The starting design is a nanobody of 116 residues, modelled against a mostly helical part of an RNA polymerase sigma subunit from the Bacteroidota/Chlorobiota group.

Target: MNIMKNTELSKDRLFLDEIYIHHKYFLNVARKMTMNEFDAENLLQDTFIRAYRFLDSFEPGSNAKAWTYRIMKNLFINFNRKKQAHPCYSLDTITHEPHTEEGESRLKYFEIVRIIESIKDDYRQVIVLFHLQEFSLIEISKKLNWPLGTVKSRLHRARKEFRKVFEETT

Starting nanobody: EVQLQASGGGLVQAGGSLRLSCAASRSFPGIVWEGWYRQAPGKQRELVASILTNGIWKYPDSVKGRFAISRDNAENTVYLQMNSLKPEDTAVYYCNTLFLDDEDFWGQGTQVTVSS

Modelled complex:
Amino acid sequence: MNIMKNTELSKDRLFLDEIYIHHKYFLNVARKMTMNEFDAENLLQDTFIRAYRFLDSFEPGSNAKAWTYRIMKNLFINFNRKKQAHPCYSLDTITHEPHTEEGESRLKYFEIVRIIESIKDDYRQVIVLFHLQEFSLIEISKKLNWPLGTVKSRLHRARKEFRKVFEETT
Amino acid sequence: EVQLQASGGGLVQAGGSLRLSCAASRSFPGIVWEGWYRQAPGKQRELVASILTNGIWKYPDSVKGRFAISRDNAENTVYLQMNSLKPEDTAVYYCNTLFLDDEDFWGQGTQVTVSS
Repeated sequence: MNIMKNTELSKDRLFLDEIYIHHKYFLNVARKMTMNEFDAENLLQDTFIRAYRFLDSFEPGSNAKAWTYRIMKNLFINFNRKKQAHPCYSLDTITHEPHTEEGESRLKYFEIVRIIESIKDDYRQVIVLFHLQEFSLIEISKKLNWPLGTVKSRLHRARKEFRKVFEETT
Repeated sequence: EVQLQASGGGLVQAGGSLRLSCAASRSFPGIVWEGWYRQAPGKQRELVASILTNGIWKYPDSVKGRFAISRDNAENTVYLQMNSLKPEDTAVYYCNTLFLDDEDFWGQGTQVTVSS
């Protein structure tokens, strides 16, 4: 049995279940911090990439929102300082080398997003609407013309399917 | 359970000043963000000032240099000082507080009307 693969699956599951579940909340925080939709998306991406990179320092079962918020806050403070020095500075203009620890974490984050795109359409739609686009379950129910109970059960199954695909590709 | 009470609006002539207050019903740990929004008739609500716990202030260009947000921790109150007011600043102003473990809390709006 490959212990390194099992450790990575455990890390990826921990990230998904404890950190990424708060995606909608942290997008709202990022929007409020940056007052700019483009910067908010980049701040969110960088936050989750660093959260994944440093996940070993997160104590499972502790306050995941507080831990992740501290990462986002520190990134925003640094961004704000650089923006004052360089007015055209944007988080998107930061280049990350793929063979550094930060570049590897960025590549891993985009692998997770690609997996979301590879799962079944119904499951992908629910994950994207709920987690990435921040629709409420009621709004998803109306948008997809599904009963609310169906939305809830398909979101649950979509998360299971995401984890299954994620485990198969790692 | 947290109530935000916004006050200090009114009628003012162009070039004048107003200070808005947003008082919380009790102190709360875990405030991550505080801000003021406004909504003019027929327009969408827009953010006009925000403050993080470390004193980072953000303002859109339309009010930069004229508005100042501040916080009084002892009174659990956030202020918006509005100077050099223009008719374009006429709107209902709302305060908003985001907590780490909760969704947004919103104050009731206070009307600001700036006459020419």

Numbering is sequential along each chain, not an antibody scheme. The nanobody surrounds target K32 with W33, Y37, N96, L98 and D104. Its CDR2 lies against target M33, K73, F76 and I77, its CDR3 reaches Y25, K65, A66 and Y69, and its framework covers M35.

All structures and binding effects here are computed, not measured. Every mutation is in the binder, and each variant is built on the template, the best design so far.

## Variant 1

Binder K58 rests on target M35 and F76 and hydrogen-bonds to N80. L98 contacts V29 and K32, while L100 lies on K65, A66 and Y69, its backbone bonded to Y25. How does K58L+L98E+L100F affect the bound state?

Prediction: It is destabilised. No reliable pose emerges, so new contacts are unknown. Placing a charge beside nonpolar V29 may contribute.

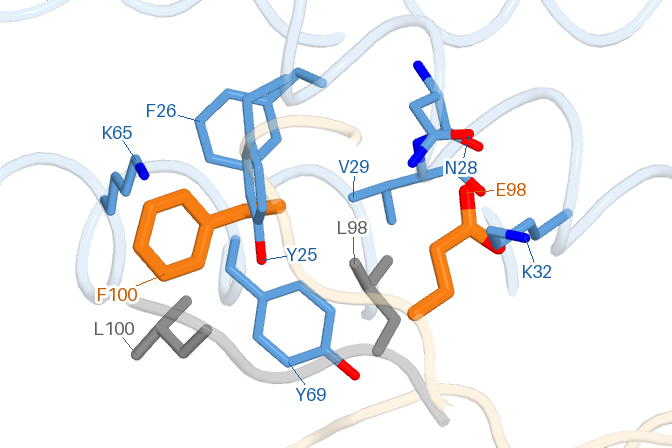
L100F and L98E are overlaid on the template's pose near Y25, V29, K32 and Y69, with old side chains gray, new ones orange and target residues blue. Each close-up shows one of several predicted models, with close polar atoms joined by dashes; the description keeps to bonds found in a majority of the models.

## Variant 2

Binder L52 touches target M33 and F76, I56 touches F76 and I77, and F99's backbone bonds to Y25. Does L52P+I56Y+F99Y send binding up, down or flat?

Prediction: Down. The placement is uncertain. Proline may distort CDR2, or tyrosine may crowd F76.

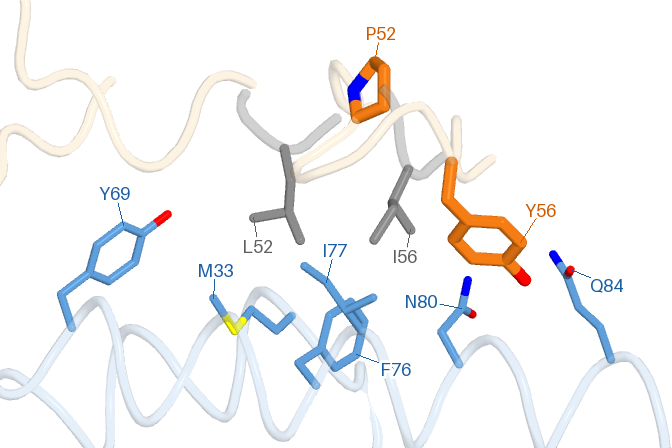
I56Y and L52P appear with target M33, F76 and I77.

## Variant 3

Binder W33 lies against target K32 and bonds to its backbone. D104 forms a salt bridge with K32 and a hydrogen bond with N28, while L100 covers K65, A66 and Y69. Does W33A+L100R+D104E loosen the hold?

Prediction: Yes, the hold is reduced. The model finds no convincing arrangement. Arginine may suit the site poorly, bringing positive charge near K65.

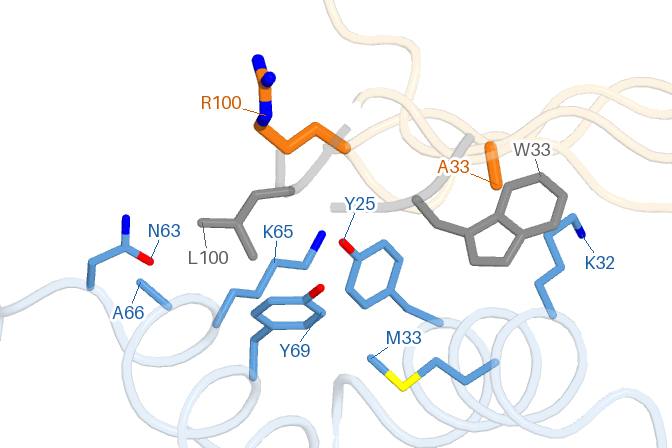
L100R and W33A appear with target K32, K65, A66 and Y69.

## Variant 4

Binder W33 and L98 both press on target K32, and L98 also meets V29. What happens to binding with W33A+L98F?

Prediction: It probably deteriorates. The pose is unresolved, but a rigid ring may fit less well than leucine beside V29.

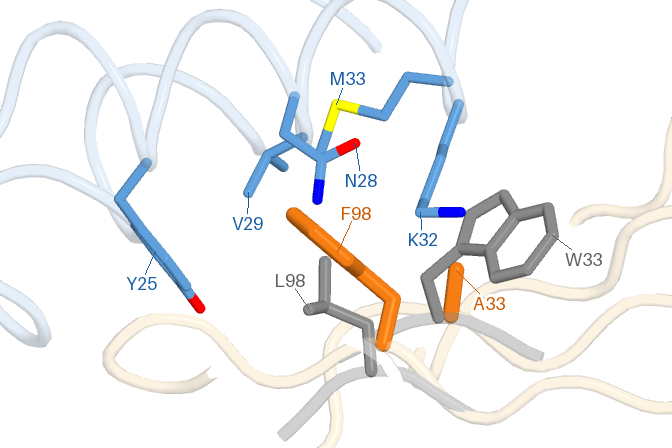
L98F and W33A are overlaid on the template's pose near target V29 and K32.

## Variant 5

Binder L100 sits against target K65, A66 and Y69, while D102 only grazes Y25. Would L100W+D102I raise or lower binding relative to the template?

Prediction: Lower it, most likely. No dependable pose results. L100 is the likelier cause, having more contacts to lose.

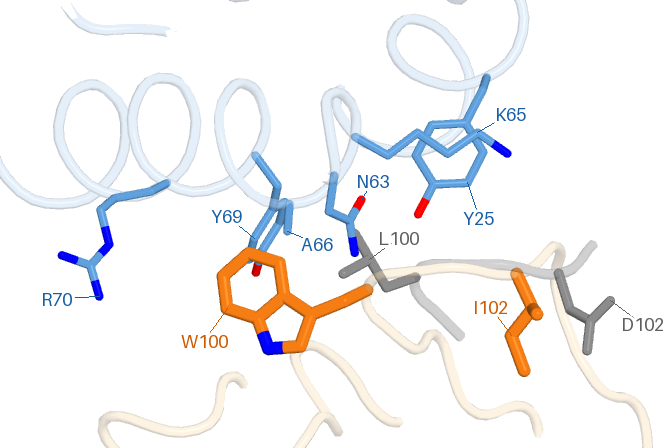
L100W and D102I appear with target Y25, K65, A66 and Y69.

## Variant 6

Binder W33 holds target K32, N54 leans on K73, and D102 brushes Y25. Is W33A+N54F+D102G likely to make the binder stickier?

Prediction: No, likely less sticky. The binder has no clear placement, and the contacts do not explain the loss.

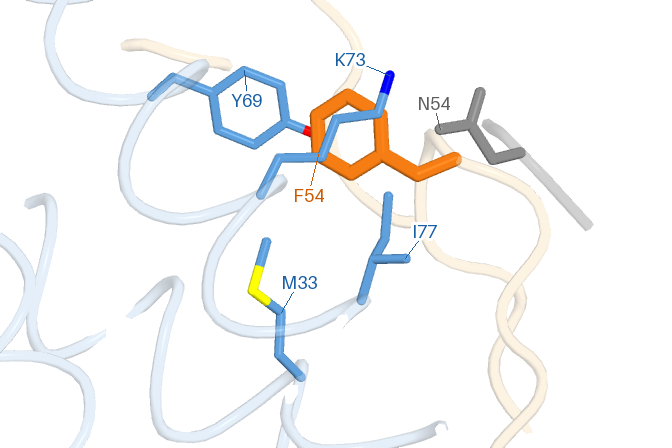
N54F is overlaid on the template's pose near target M33, K73 and I77.

## Variant 7

Binder L100 covers target K65, A66 and Y69, and D104 engages N28 and K32. What does L100V+D104S do to the bound state?

Prediction: It destabilises it. The structure is uncertain, but valine may fall short of leucine's reach, and serine cannot form a salt bridge.

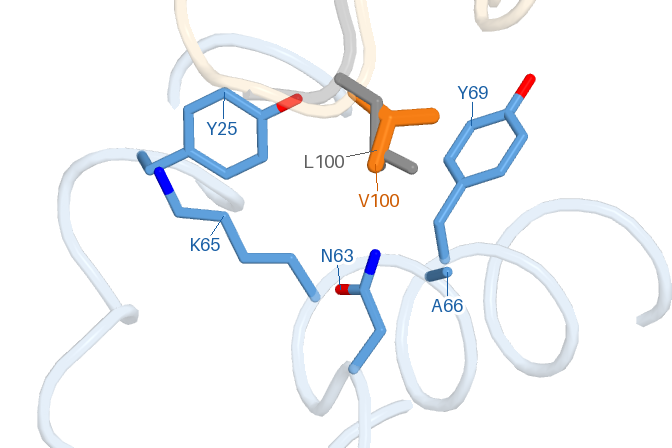
L100V appears with target Y25, K65, A66 and Y69.

## Variant 8

Binder L52 meets target M33 and F76, T53 skims Y69 and K73, and L98 meets V29 and K32. Up, down or flat for binding with L52V+T53I+L98T?

Prediction: Down. No trustworthy pose is found. Shortening both leucines may leave gaps against the target.

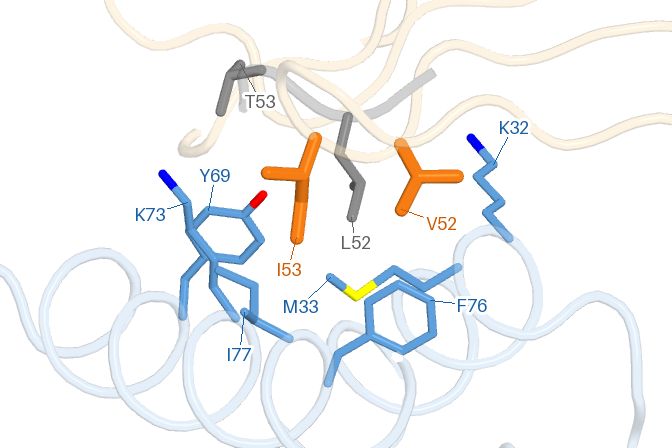
L52V and T53I appear with target M33, Y69, K73 and F76.

## Variant 9

Binder W33 still contacts target K32, and L100 contacts K65, A66 and Y69. Does W33A+L100R weaken the hold?

Prediction: Yes, it weakens, again without a settled pose. This is variant 3 without D104E, so that mutation is not needed for the loss. The starting design remains the template.

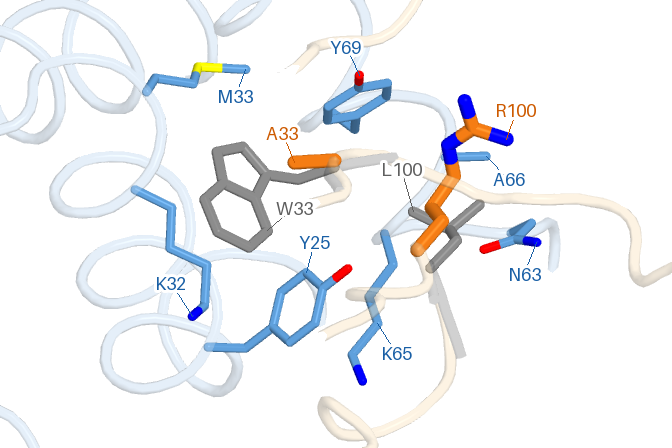
L100R and W33A are overlaid on the template's pose near target K32, K65 and Y69.

## Variant 10

Binder T53 lightly touches target Y69 and K73, N54 rests on K73, and K58 contacts M35, F76 and N80. What happens to binding with T53S+N54F+K58Q?

Prediction: It probably improves, and this becomes the template. S53 hydrogen-bonds to Y69, and F54 spreads over M33, K73, F76 and I77. Q58 bonds to M33's backbone and stays against M35, while binder V32 loses its backbone bond to Y69.

Burying a ring on this largely nonpolar patch plausibly helps. However, N54F was also in variant 6, so its company seems to matter.

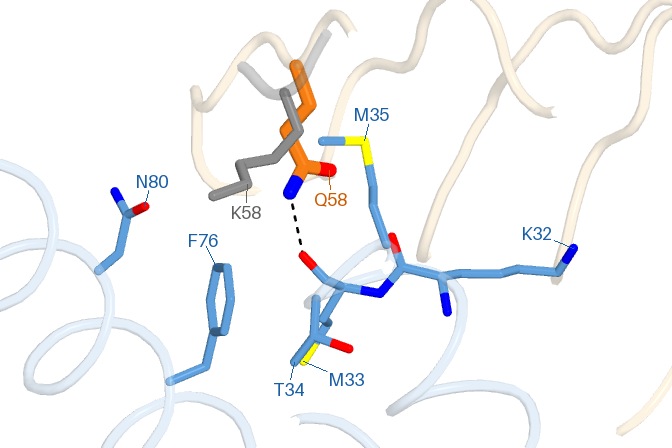
K58Q appears with target M33, M35, F76 and N80.

## Variant 11

In this template, binder W33 holds target K32, while L100 touches A66 and Y69 and bonds to Y25 through its backbone. Would W33A+L100P raise or lower binding?

Prediction: Lower it sharply, most likely. No credible pose remains. Proline lacks a backbone NH and restricts the loop, which could disrupt the bond to Y25.

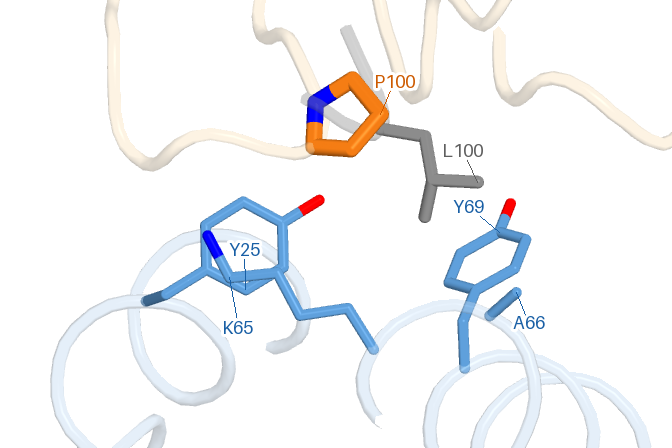
L100P appears with target Y25, K65, A66 and Y69.

## Variant 12

Binder W33 bonds to the backbone of target K32, and F99's backbone bonds to Y25. Is W33A+F99L likely to make the binder stickier?

Prediction: Yes, likely stickier, and both mutations join the template. A33 still touches K32, and L99 keeps the bond to Y25. Binder S50 now bonds to K32's backbone, and L98 gains contact with Y25.

S50 may be taking over the tryptophan's bonding role. W33 is dispensable here, suggesting that earlier losses with W33A depended on the accompanying mutations or the template.

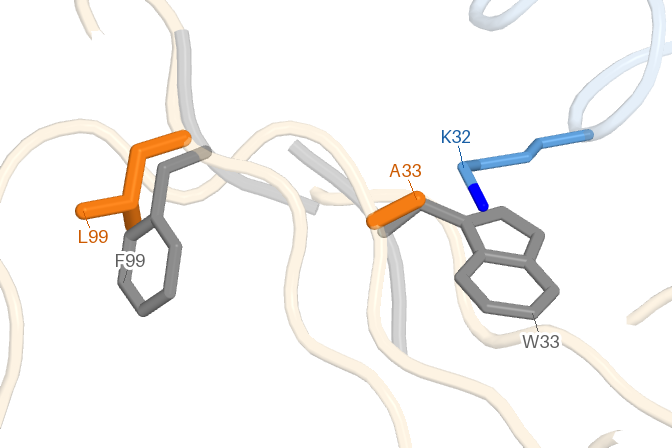
W33A and F99L appear with target K32.

## Variant 13

Binder E34 has no persistent target contact, L52 lies on target M33 and F76, and I56 now only brushes F76 and N80. How does E34D+L52F+I56S affect the bound state?

Prediction: It is stabilised, and all three mutations are carried forward. F52 covers V29, K32 and M33, S56 grazes F76, and D34 remains out of contact. Binder S50 settles against K32, and Q58 against M33 and F76. The A33–K32 and F54–F76 contacts and the S53–Y69 bond disappear.

The ring at 52 may fill room left by W33A, though no variant tests it alone.

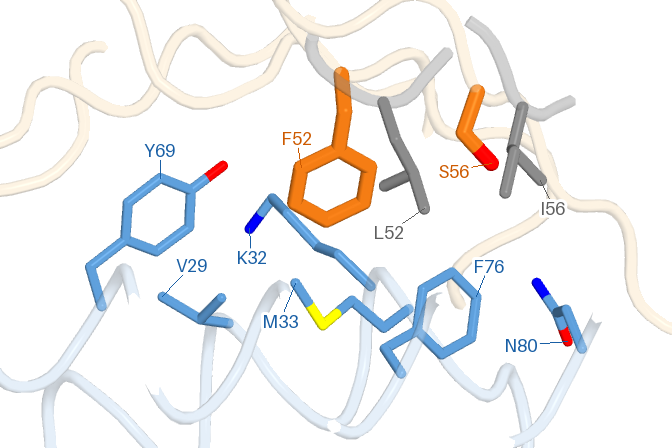
L52F and I56S appear with target V29, K32, M33 and F76.

## Variant 14

Binder D101 skims target N63 and K65, and D102 skims Y25 and K65. Does D101S+D102G move binding up, down or flat?

Prediction: Roughly flat, so the template stays. S101 gains a backbone bond to K65, while L100 loses its own and picks up contact with Y69. G102 remains marginal. The exchanged bonds may simply cancel.

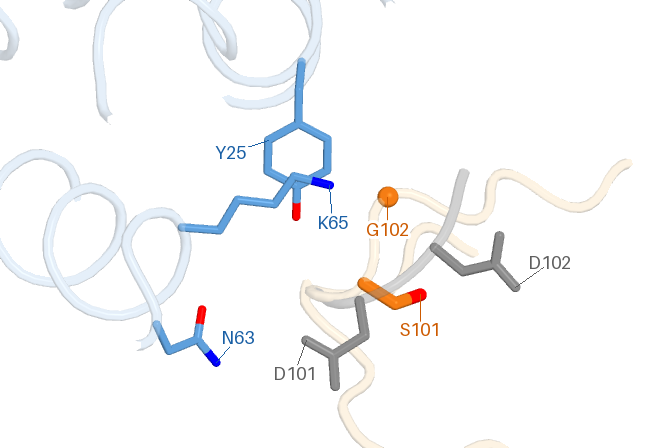
D102G and D101S appear with target Y25, N63 and K65.

## Variant 15

Binder F28 and P29 make no lasting target contact, and D101 grazes target N63 and K65. Does F28I+P29S+D101S reduce the hold?

Prediction: No, it is about the same, and the template is kept. I28 and S29 stay out of contact, and S101 just brushes K65. These side chains are probably too peripheral to matter much.

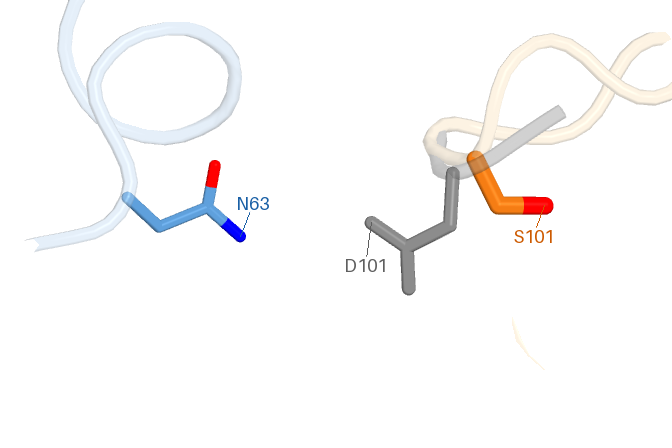
D101S appears with target N63.

## The resulting design

Variant 13 is the best overall, carrying W33A+E34D+L52F+T53S+N54F+I56S+K58Q+F99L. It has a confidently modelled interface and is predicted to bind far better than the start.

Final nanobody: EVQLQASGGGLVQAGGSLRLSCAASRSFPGIVADGWYRQAPGKQRELVASIFSFGSWQYPDSVKGRFAISRDNAENTVYLQMNSLKPEDTAVYYCNTLLLDDEDFWGQGTQVTVSS

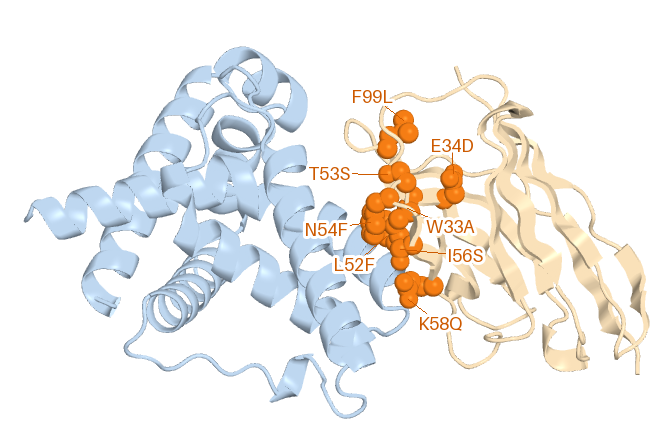
The whole complex shows the target in pale blue, the binder in pale orange and the changed side chains as orange spheres.

## What this target wants

The predictions favor enclosing target K32, with polar binder residues Y37, S50 and N96 supplying hydrogen bonds and L47, F52 and L98 supplying nonpolar contact. They favor aromatic rings at binder 52 and 54, flanking target M33 and reaching V29, K73 and I77. Neutral Q58 and framework L47 and P60 cover target M35.

In CDR3, they favor leucines at 98 to 100, backbone bonds to target Y25 and K65, and D104 to bond with N28. Every variant replacing L98 or L100 is predicted to bind worse, although neither was changed alone. Avoid disturbing them, especially with proline at 100. Binder positions 28, 29, 101 and 102 appear tolerant, with little to gain from the substitutions tried.